The target was an ABM domain-containing protein, a member of the antibiotic biosynthesis monooxygenase fold family. The site examined here consisted mainly of β-strands, along with neighbouring loops and the chain's C-terminal stretch.

Target sequence: MAWVETIVCSSKKGTDARLRRMLKARQEFKRRQDGCIGAWIGRGPGDSDMLLVQSAFESAEDWKSISKEIQSTLDVEDGGIEGLLLGPPLVGIFEIPNDQLQSMKFADQP

Starting minibinder, 86 residues: MLSPQQKLLLLLHALQMAAALKKAVAKSKDKEVRKEYAEAKKEVEKIAKEKGVKLIEYDKPMSNLKKEILKFFVKQFSRMVKELKQ

Co-folded model of the target and the binder:
């Protein structure tokens, strides 16, 4: 079983490019860490400008450890993403069978 | 039309929506809203069980929604679940 964090968020007007750069930096950081299976950015379903930010980890401990390191490094350096968001993000944590993750071929969405 | 990856992402989003709406729907007096939510929830939970997907934690339930906003979100939730079945 893998642990998947799903974050659903939308940018304030005029902040989209900065938000995407900051999210990309976070996803790239996660991908370099032991215990991260993958990290990507997609779009939510429908016509909304919602971003679907997902990261997969081998364990809950990996998820917590990597999240804490982001809070103490990247968030300190750039102020974190919350100020760029239209409202509070939706955060969900899921258990997913590893074979579901291996069948994923995440298509980048503009 | 949806790829397996897109269907998995939509499933996760639908499960988050079901959890977020649960309290507001339970308080609703609108029988059609309650019925539509219950039917969509039954279907999404069936799909989640088939794929072994389980929501562990969700931190922001919507408990105080105006009637028209609740109706809109329940319709969006129902639409997402119908797309999963395609």

All structures and outcomes here were computed, with no experimental affinity measurements behind them. The starting design could not be placed on the target with confidence. Each step mutated the incumbent, the best design up to that point, and was compared with it.

## Step 1: Leu9 and Phe72

With serine in place of the binder's Leu9 and lysine in place of its Phe72, predicted affinity was much higher. Ser9, in the first helix, hydrogen-bonded to the target's Trp40 and Gln54, which a leucine side chain cannot do. Lys72, in the third helix, made no lasting contact with the target. The new bonds offered a plausible explanation, but neither mutation was tested alone. Both were carried forward.

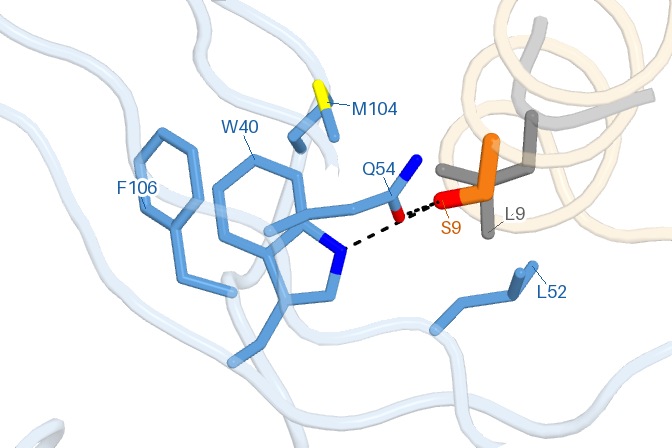
Serine (orange) in place of Leu9 (gray), with target residues in blue, including Trp40, Leu52 and Gln54. In every panel, a dashed line is a polar contact in that particular model; the description keeps to bonds found in a majority of the models.

## Step 2: Leu8

Isoleucine in place of Leu8 lowered predicted affinity. In the first helix, leucine had lain against the target's Ile96 and Met104, whereas isoleucine reached only Met104. The binder's Asp59 also lost its packing against target Val91. Branching closer to the backbone probably suited this spot less well, and leucine stayed.

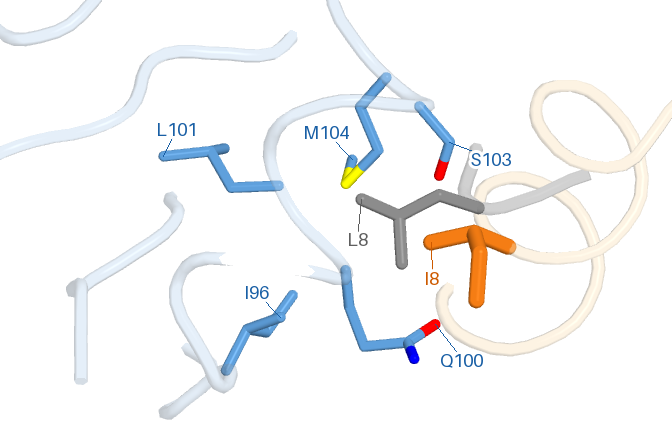
Isoleucine in place of Leu8, near target Ile96 and Met104.

## Step 3: Asp59

Serine in place of Asp59 left predicted affinity about the same. Both versions of this loop residue formed a backbone-to-backbone hydrogen bond with the target's Val91. Serine gave up aspartate's packing against that valine but bonded to its backbone through the hydroxyl, apparently an even trade. The incumbent was retained.

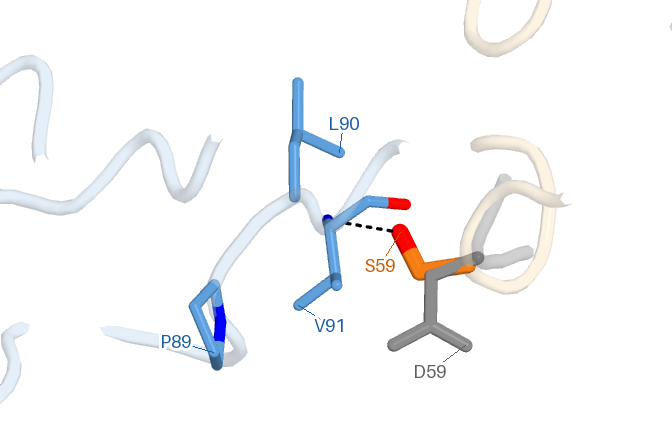
Serine in place of Asp59, beside target Pro89, Leu90 and Val91.

## Step 4: Gln16

Predicted affinity rose with threonine in place of Gln16. This first-helix residue still rested on the target's Leu90, although glutamine's hydrogen bond to the Leu90 backbone was gone. Binder Tyr58 and Met62 gained contact with target Val91 and Leu90 respectively, and the Ser9 backbone bonded to target Gln54. Binder His13 and Asp59 lost their packing on target Pro45 and Val91. The shorter side chain may have let the helix settle more favorably, and this design became the incumbent.

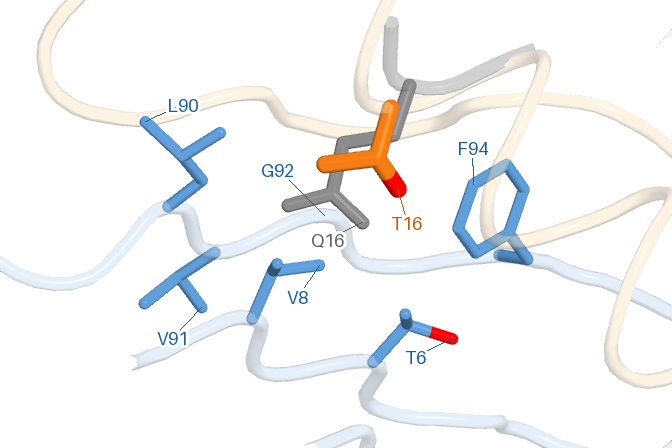
Threonine in place of Gln16, with target Thr6, Val8, Leu90 and Phe94.

## Step 5: Ser9

Threonine in place of Ser9 gave lower predicted affinity. It preserved serine's hydrogen bonds to the target's Gln54 and also packed against that residue, but the bond to Trp40 disappeared. The added methyl group may have kept the hydroxyl from serving both partners. Serine was kept.

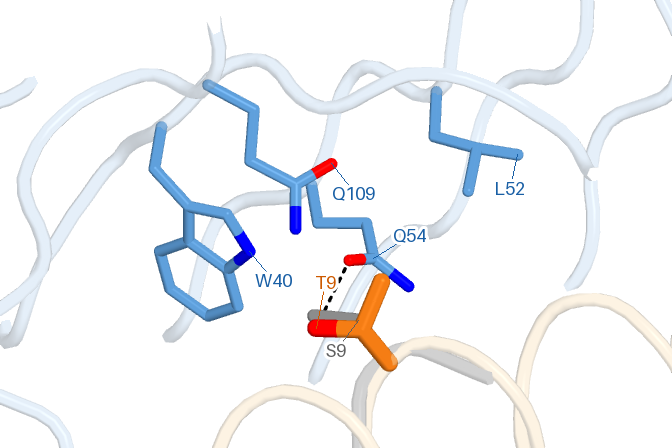
Threonine in place of Ser9, facing target Trp40 and Gln54.

## Step 6: Asp59

Serine in place of Asp59, now in a binder carrying Thr16, raised predicted affinity. Aspartate had made only the backbone-to-backbone bond with target Val91 in this background. Serine kept it, added its hydroxyl bond and packed against the valine. Binder Thr16 gained contact with Val91 as Tyr58 lost it, and binder Val53 met target Phe94. Unlike in step 3, there was no aspartate packing to sacrifice, which may explain the difference. Ser59 joined the incumbent.

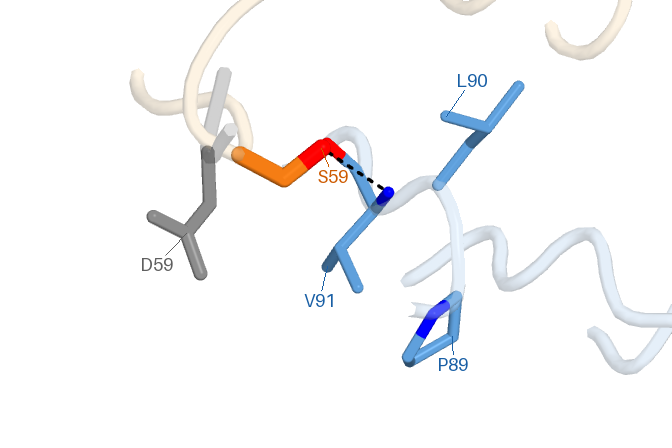
Serine in place of Asp59, next to target Leu90 and Val91.

## Step 7: Leu55

With phenylalanine in place of Leu55, predicted affinity fell. Either side chain, projecting from the binder's strand, covered the target's Gly92 and Phe94. Binder Ile56 gained contact with target Ile93, but Thr16 and Ser59 stopped packing against target Val91. The larger ring may have shifted its neighbours without finding new partners itself. The mutation was dropped.

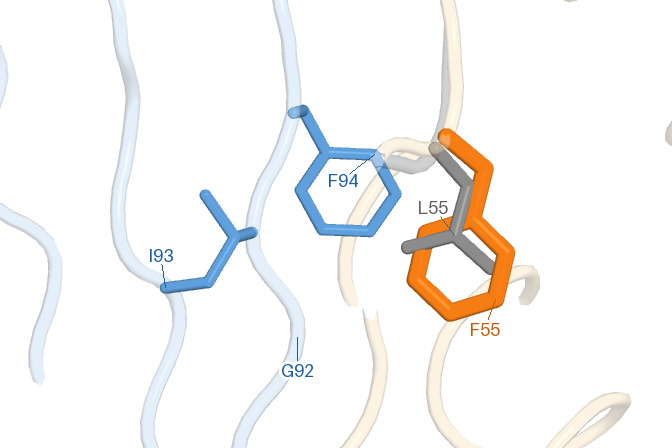
Phenylalanine in place of Leu55, over target Gly92, Ile93 and Phe94.

## Step 8: Thr16

Valine in place of Thr16 made no appreciable difference to predicted affinity. Threonine had touched the target's Leu90 and Val91, while valine touched Thr6, Leu90 and Phe94. Binder Leu12 also reached Thr6, and Val53 left Phe94. Since the two side chains are similar in shape, compactness seemed to matter more than the hydroxyl. Threonine remained.

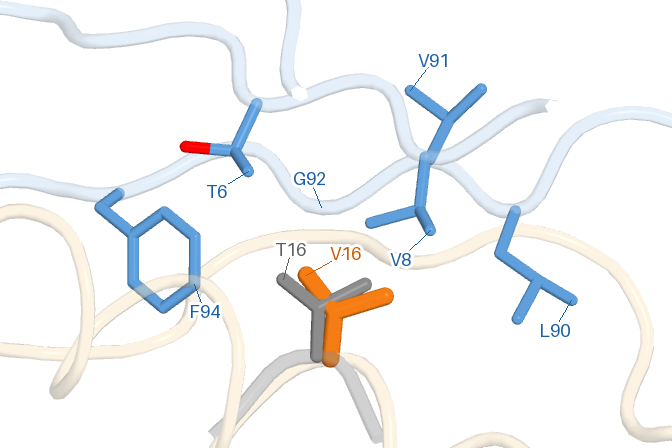
Valine in place of Thr16, among target Thr6, Leu90, Val91 and Phe94.

## Step 9: Leu8

Tryptophan in place of Leu8 sharply lowered predicted affinity. Leucine had been packing only on the target's Met104. The indole spread across Ile96, Gln100, Ser103 and Met104 and hydrogen-bonded to Ser103, but binder Lys51 lost target Gln100 and Leu55 lost target Gly92. Its bulk probably disturbed the surrounding fit. Together with step 2, this suggested a position sensitive to shape, and leucine was retained.

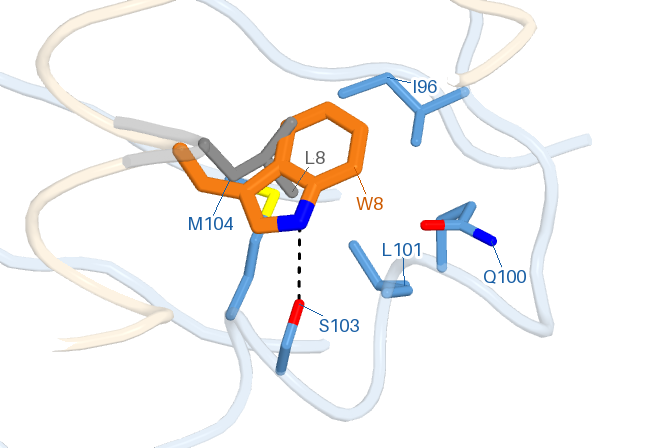
Tryptophan in place of Leu8, with target Ile96, Gln100, Ser103 and Met104.

## Step 10: Leu12

Predicted affinity was far lower with alanine in place of Leu12. From the first helix, leucine had reached a hydrophobic cluster formed by the target's Val4, Phe94, Ile96 and Met104. Alanine touched only Thr6 and Phe94, and binder Val53 also came away from Phe94. A lone methyl group presumably left the space underfilled. The incumbent stood.

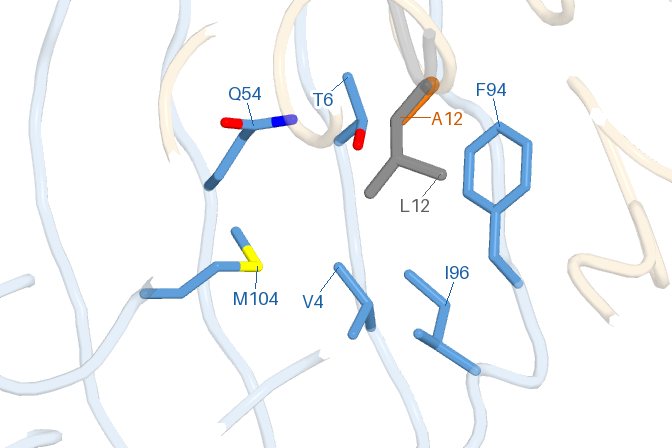
Alanine in place of Leu12, facing target Val4, Thr6, Phe94, Ile96 and Met104.

## Step 11: Ser59

Tryptophan in place of Ser59 reduced predicted affinity. The backbone pairing and packing with target Val91 survived, and the ring reached target Trp63. However, serine's side-chain bond to the Val91 backbone was lost, and the aromatic contact apparently did not compensate. Serine stayed.

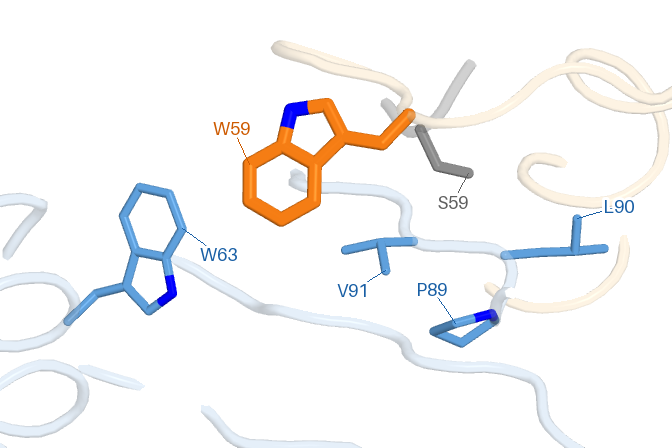
Tryptophan in place of Ser59, near target Trp63 and Val91.

## Step 12: Glu83

With lysine in place of Glu83, predicted affinity was higher. Neither residue, near the end of the third helix, held a stable contact with the target. Far away in the sequence, binder Gln5 gained hydrogen bonds to the backbone of target Phe106 and Ala107. The charge reversal may have acted indirectly, but the contacts did not show how. Lys83 was carried forward.

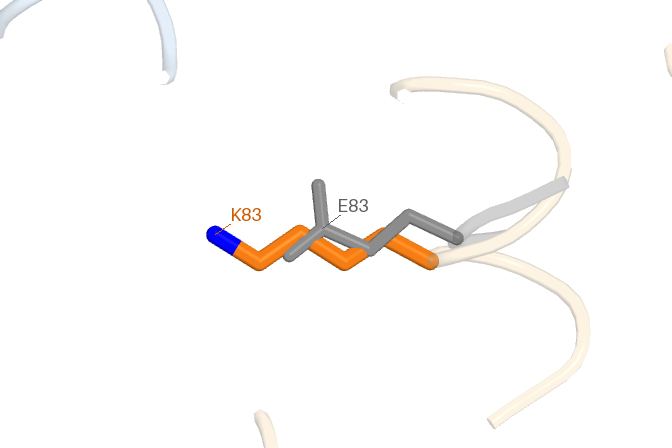
Lysine in place of Glu83, with no target residue close enough to be drawn.

## Step 13: Leu10

Valine in place of Leu10 brought predicted affinity down. Leucine had only grazed the target's Pro45, and valine made no persistent contact. Yet binder Gln5 lost its bonds to the backbone of target Phe106 and Ala107, and Ser9 lost its bond to target Trp40. Valine is a poorer helix former and may have unsettled the first helix, which carries all of these binder residues. It was not adopted.

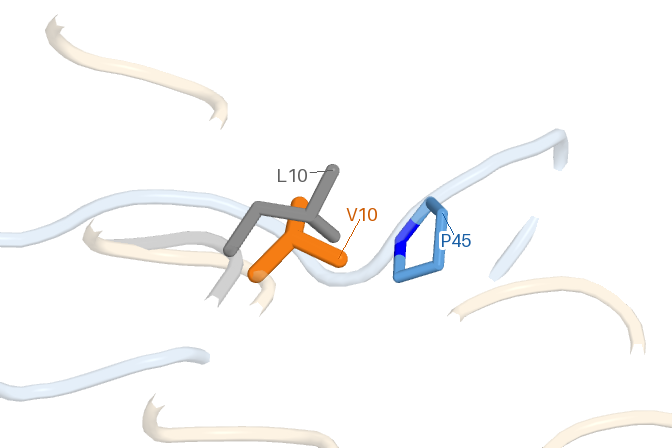
Valine in place of Leu10, near target Pro45.

## Step 14: Leu12

Valine in place of Leu12 caused a large drop in predicted affinity. Like alanine, it touched the target's Thr6 and Phe94 but missed Val4 and Ile96, which leucine had reached. Binder Leu8 gained contact with target Gln100, while the Gln5 bonds to target Phe106 and Ala107 and the Ser9 bond to target Trp40 vanished. Both shorter replacements pointed to a need for leucine's reach, and the incumbent was unchanged.

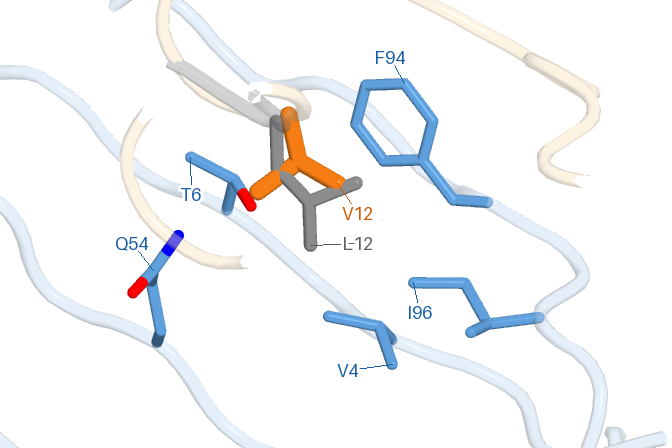
Valine in place of Leu12, with target Val4, Thr6, Phe94 and Ile96.

## Step 15: Val53 and Gln76

Tryptophan in place of Val53, together with lysine in place of Gln76, yielded lower predicted affinity. In the loop before the binder's strand, valine had contacted target Phe94 and Ile96. Tryptophan kept Ile96, lost Phe94 and hydrogen-bonded to Gln100. In the third helix, Gln76 had just brushed target Met50, whereas lysine lay against Pro45.

Binder Leu8 gained target Trp40, Leu101 and Phe106, but Leu12 lost Ile96, Lys51 lost Gln100 and Gln5 lost its bond to Phe106. Crowding by tryptophan was a possible cause, though the two effects could not be separated. Neither mutation was kept.

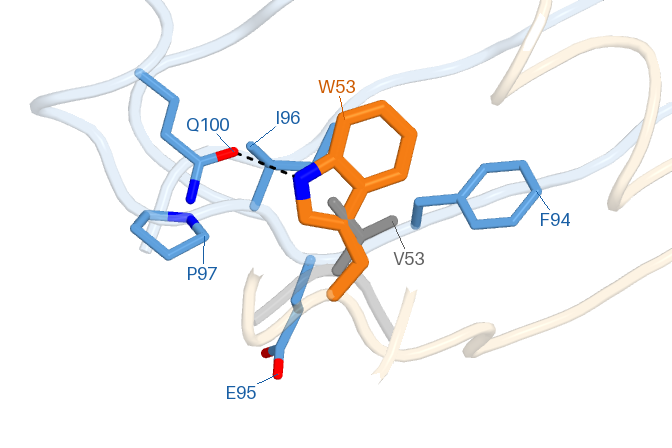
Tryptophan in place of Val53, beside target Phe94, Ile96 and Gln100.

## Step 16: Glu57

Predicted affinity declined with tyrosine in place of Glu57. This strand position kept both its backbone pairing and its packing with target Ile93. Binder His13 and Gln76 gained contact with target Pro45, but Thr16, Leu55 and Ser59 lost their packing on target Val91, Gly92 and Leu90 respectively. The fit along that stretch seemed to loosen, although the local contacts did not reveal why. Glutamate remained.

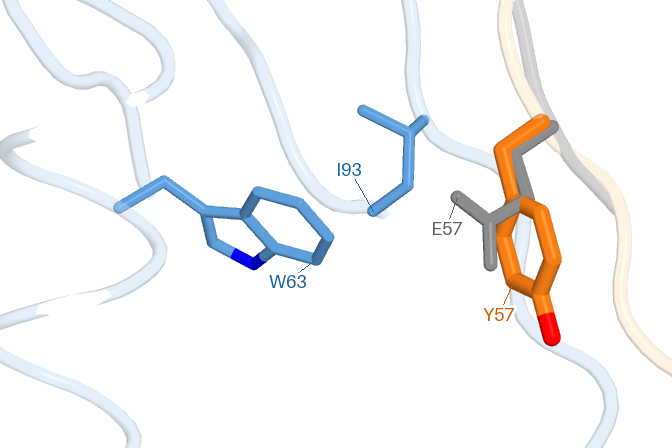
Tyrosine in place of Glu57, with target Trp63 and Ile93.

## Step 17: Ser59

Leucine in place of Ser59 made predicted affinity much lower. It retained the backbone pairing and packing with target Val91 but lost serine's hydroxyl bond and its contact with Leu90. Binder Thr16 also left Val91, while Gln5 gained target Met104. As with tryptophan, a larger side chain lacking the hydroxyl seemed unsuited here, though size alone could not explain the steeper drop. Serine was retained.

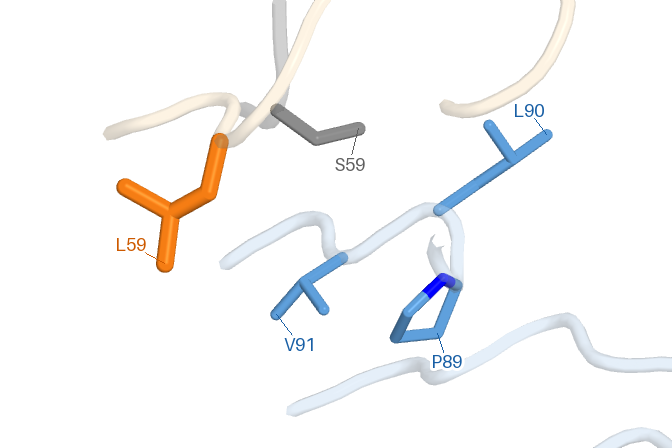
Leucine in place of Ser59, alongside target Pro89, Leu90 and Val91.

## Step 18: Pro4

With leucine in place of Pro4, predicted affinity was essentially unchanged. At the start of the first helix, proline had skimmed the target's Met104, and leucine made similarly faint contact with Ser103. Binder Gln5 gained packing against Met104. The position appeared peripheral, and the incumbent was kept.

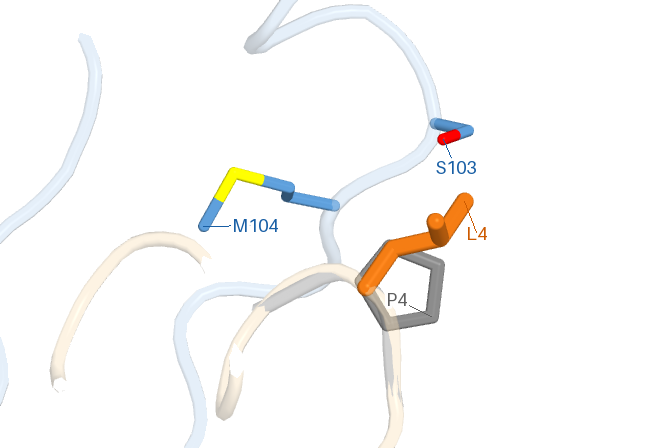
Leucine in place of Pro4, near target Ser103 and Met104.

## The best design and what the target favored

The best design overall came from step 12 and carried Ser9, Thr16, Ser59, Lys72 and Lys83. Its interface was modelled with confidence, and its predicted affinity was far higher than that of the starting design.

Final sequence: MLSPQQKLSLLLHALTMAAALKKAVAKSKDKEVRKEYAEAKKEVEKIAKEKGVKLIEYSKPMSNLKKEILKKFVKQFSRMVKKLKQ

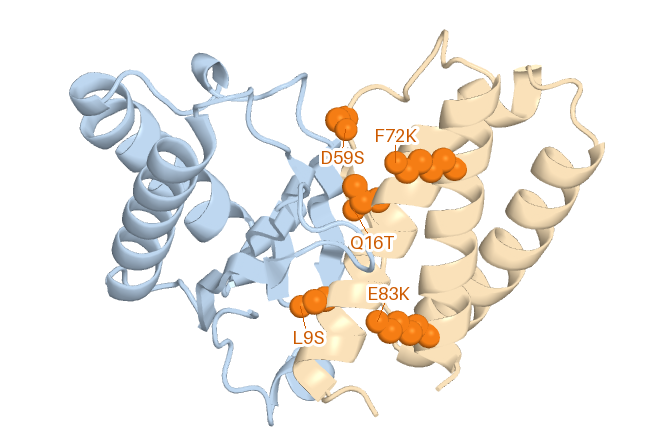
The final complex, with the target in pale blue, the binder in pale orange and side chains that differ from the start as orange spheres.

The predictions favored a binder that laid a helix and a strand against the target's Leu90–Ile96 segment. Binder Lys54, Ile56, Glu57 and Ser59 paired through their backbones with target Glu95, Ile93 and Val91. Binder Leu12, Leu15, Val53, Leu55 and Ile56 gathered around target Phe94. Leucine was preferred at position 12 for its apparent reach to target Val4 and Ile96, at position 8 against Met104, and at position 55 over Gly92. Beside target Leu90, position 16 suited a compact threonine or valine.

Among polar contacts, the predictions favored serine at binder position 9, bonding to target Trp40 and Gln54, and at position 59, bonding to the Val91 backbone once Thr16 was present. Binder Gln5 added bonds to the backbone of target Phe106 and Ala107. Lysine was favored at position 83 despite lying outside the interface.

The predictions argued against shortening Leu12, putting β-branched residues at binder positions 8, 9, 10 or 12, and placing large hydrophobic residues at position 59. Aromatic replacements at positions 8, 55 and 57 also lowered predicted affinity, even when they touched more of the target.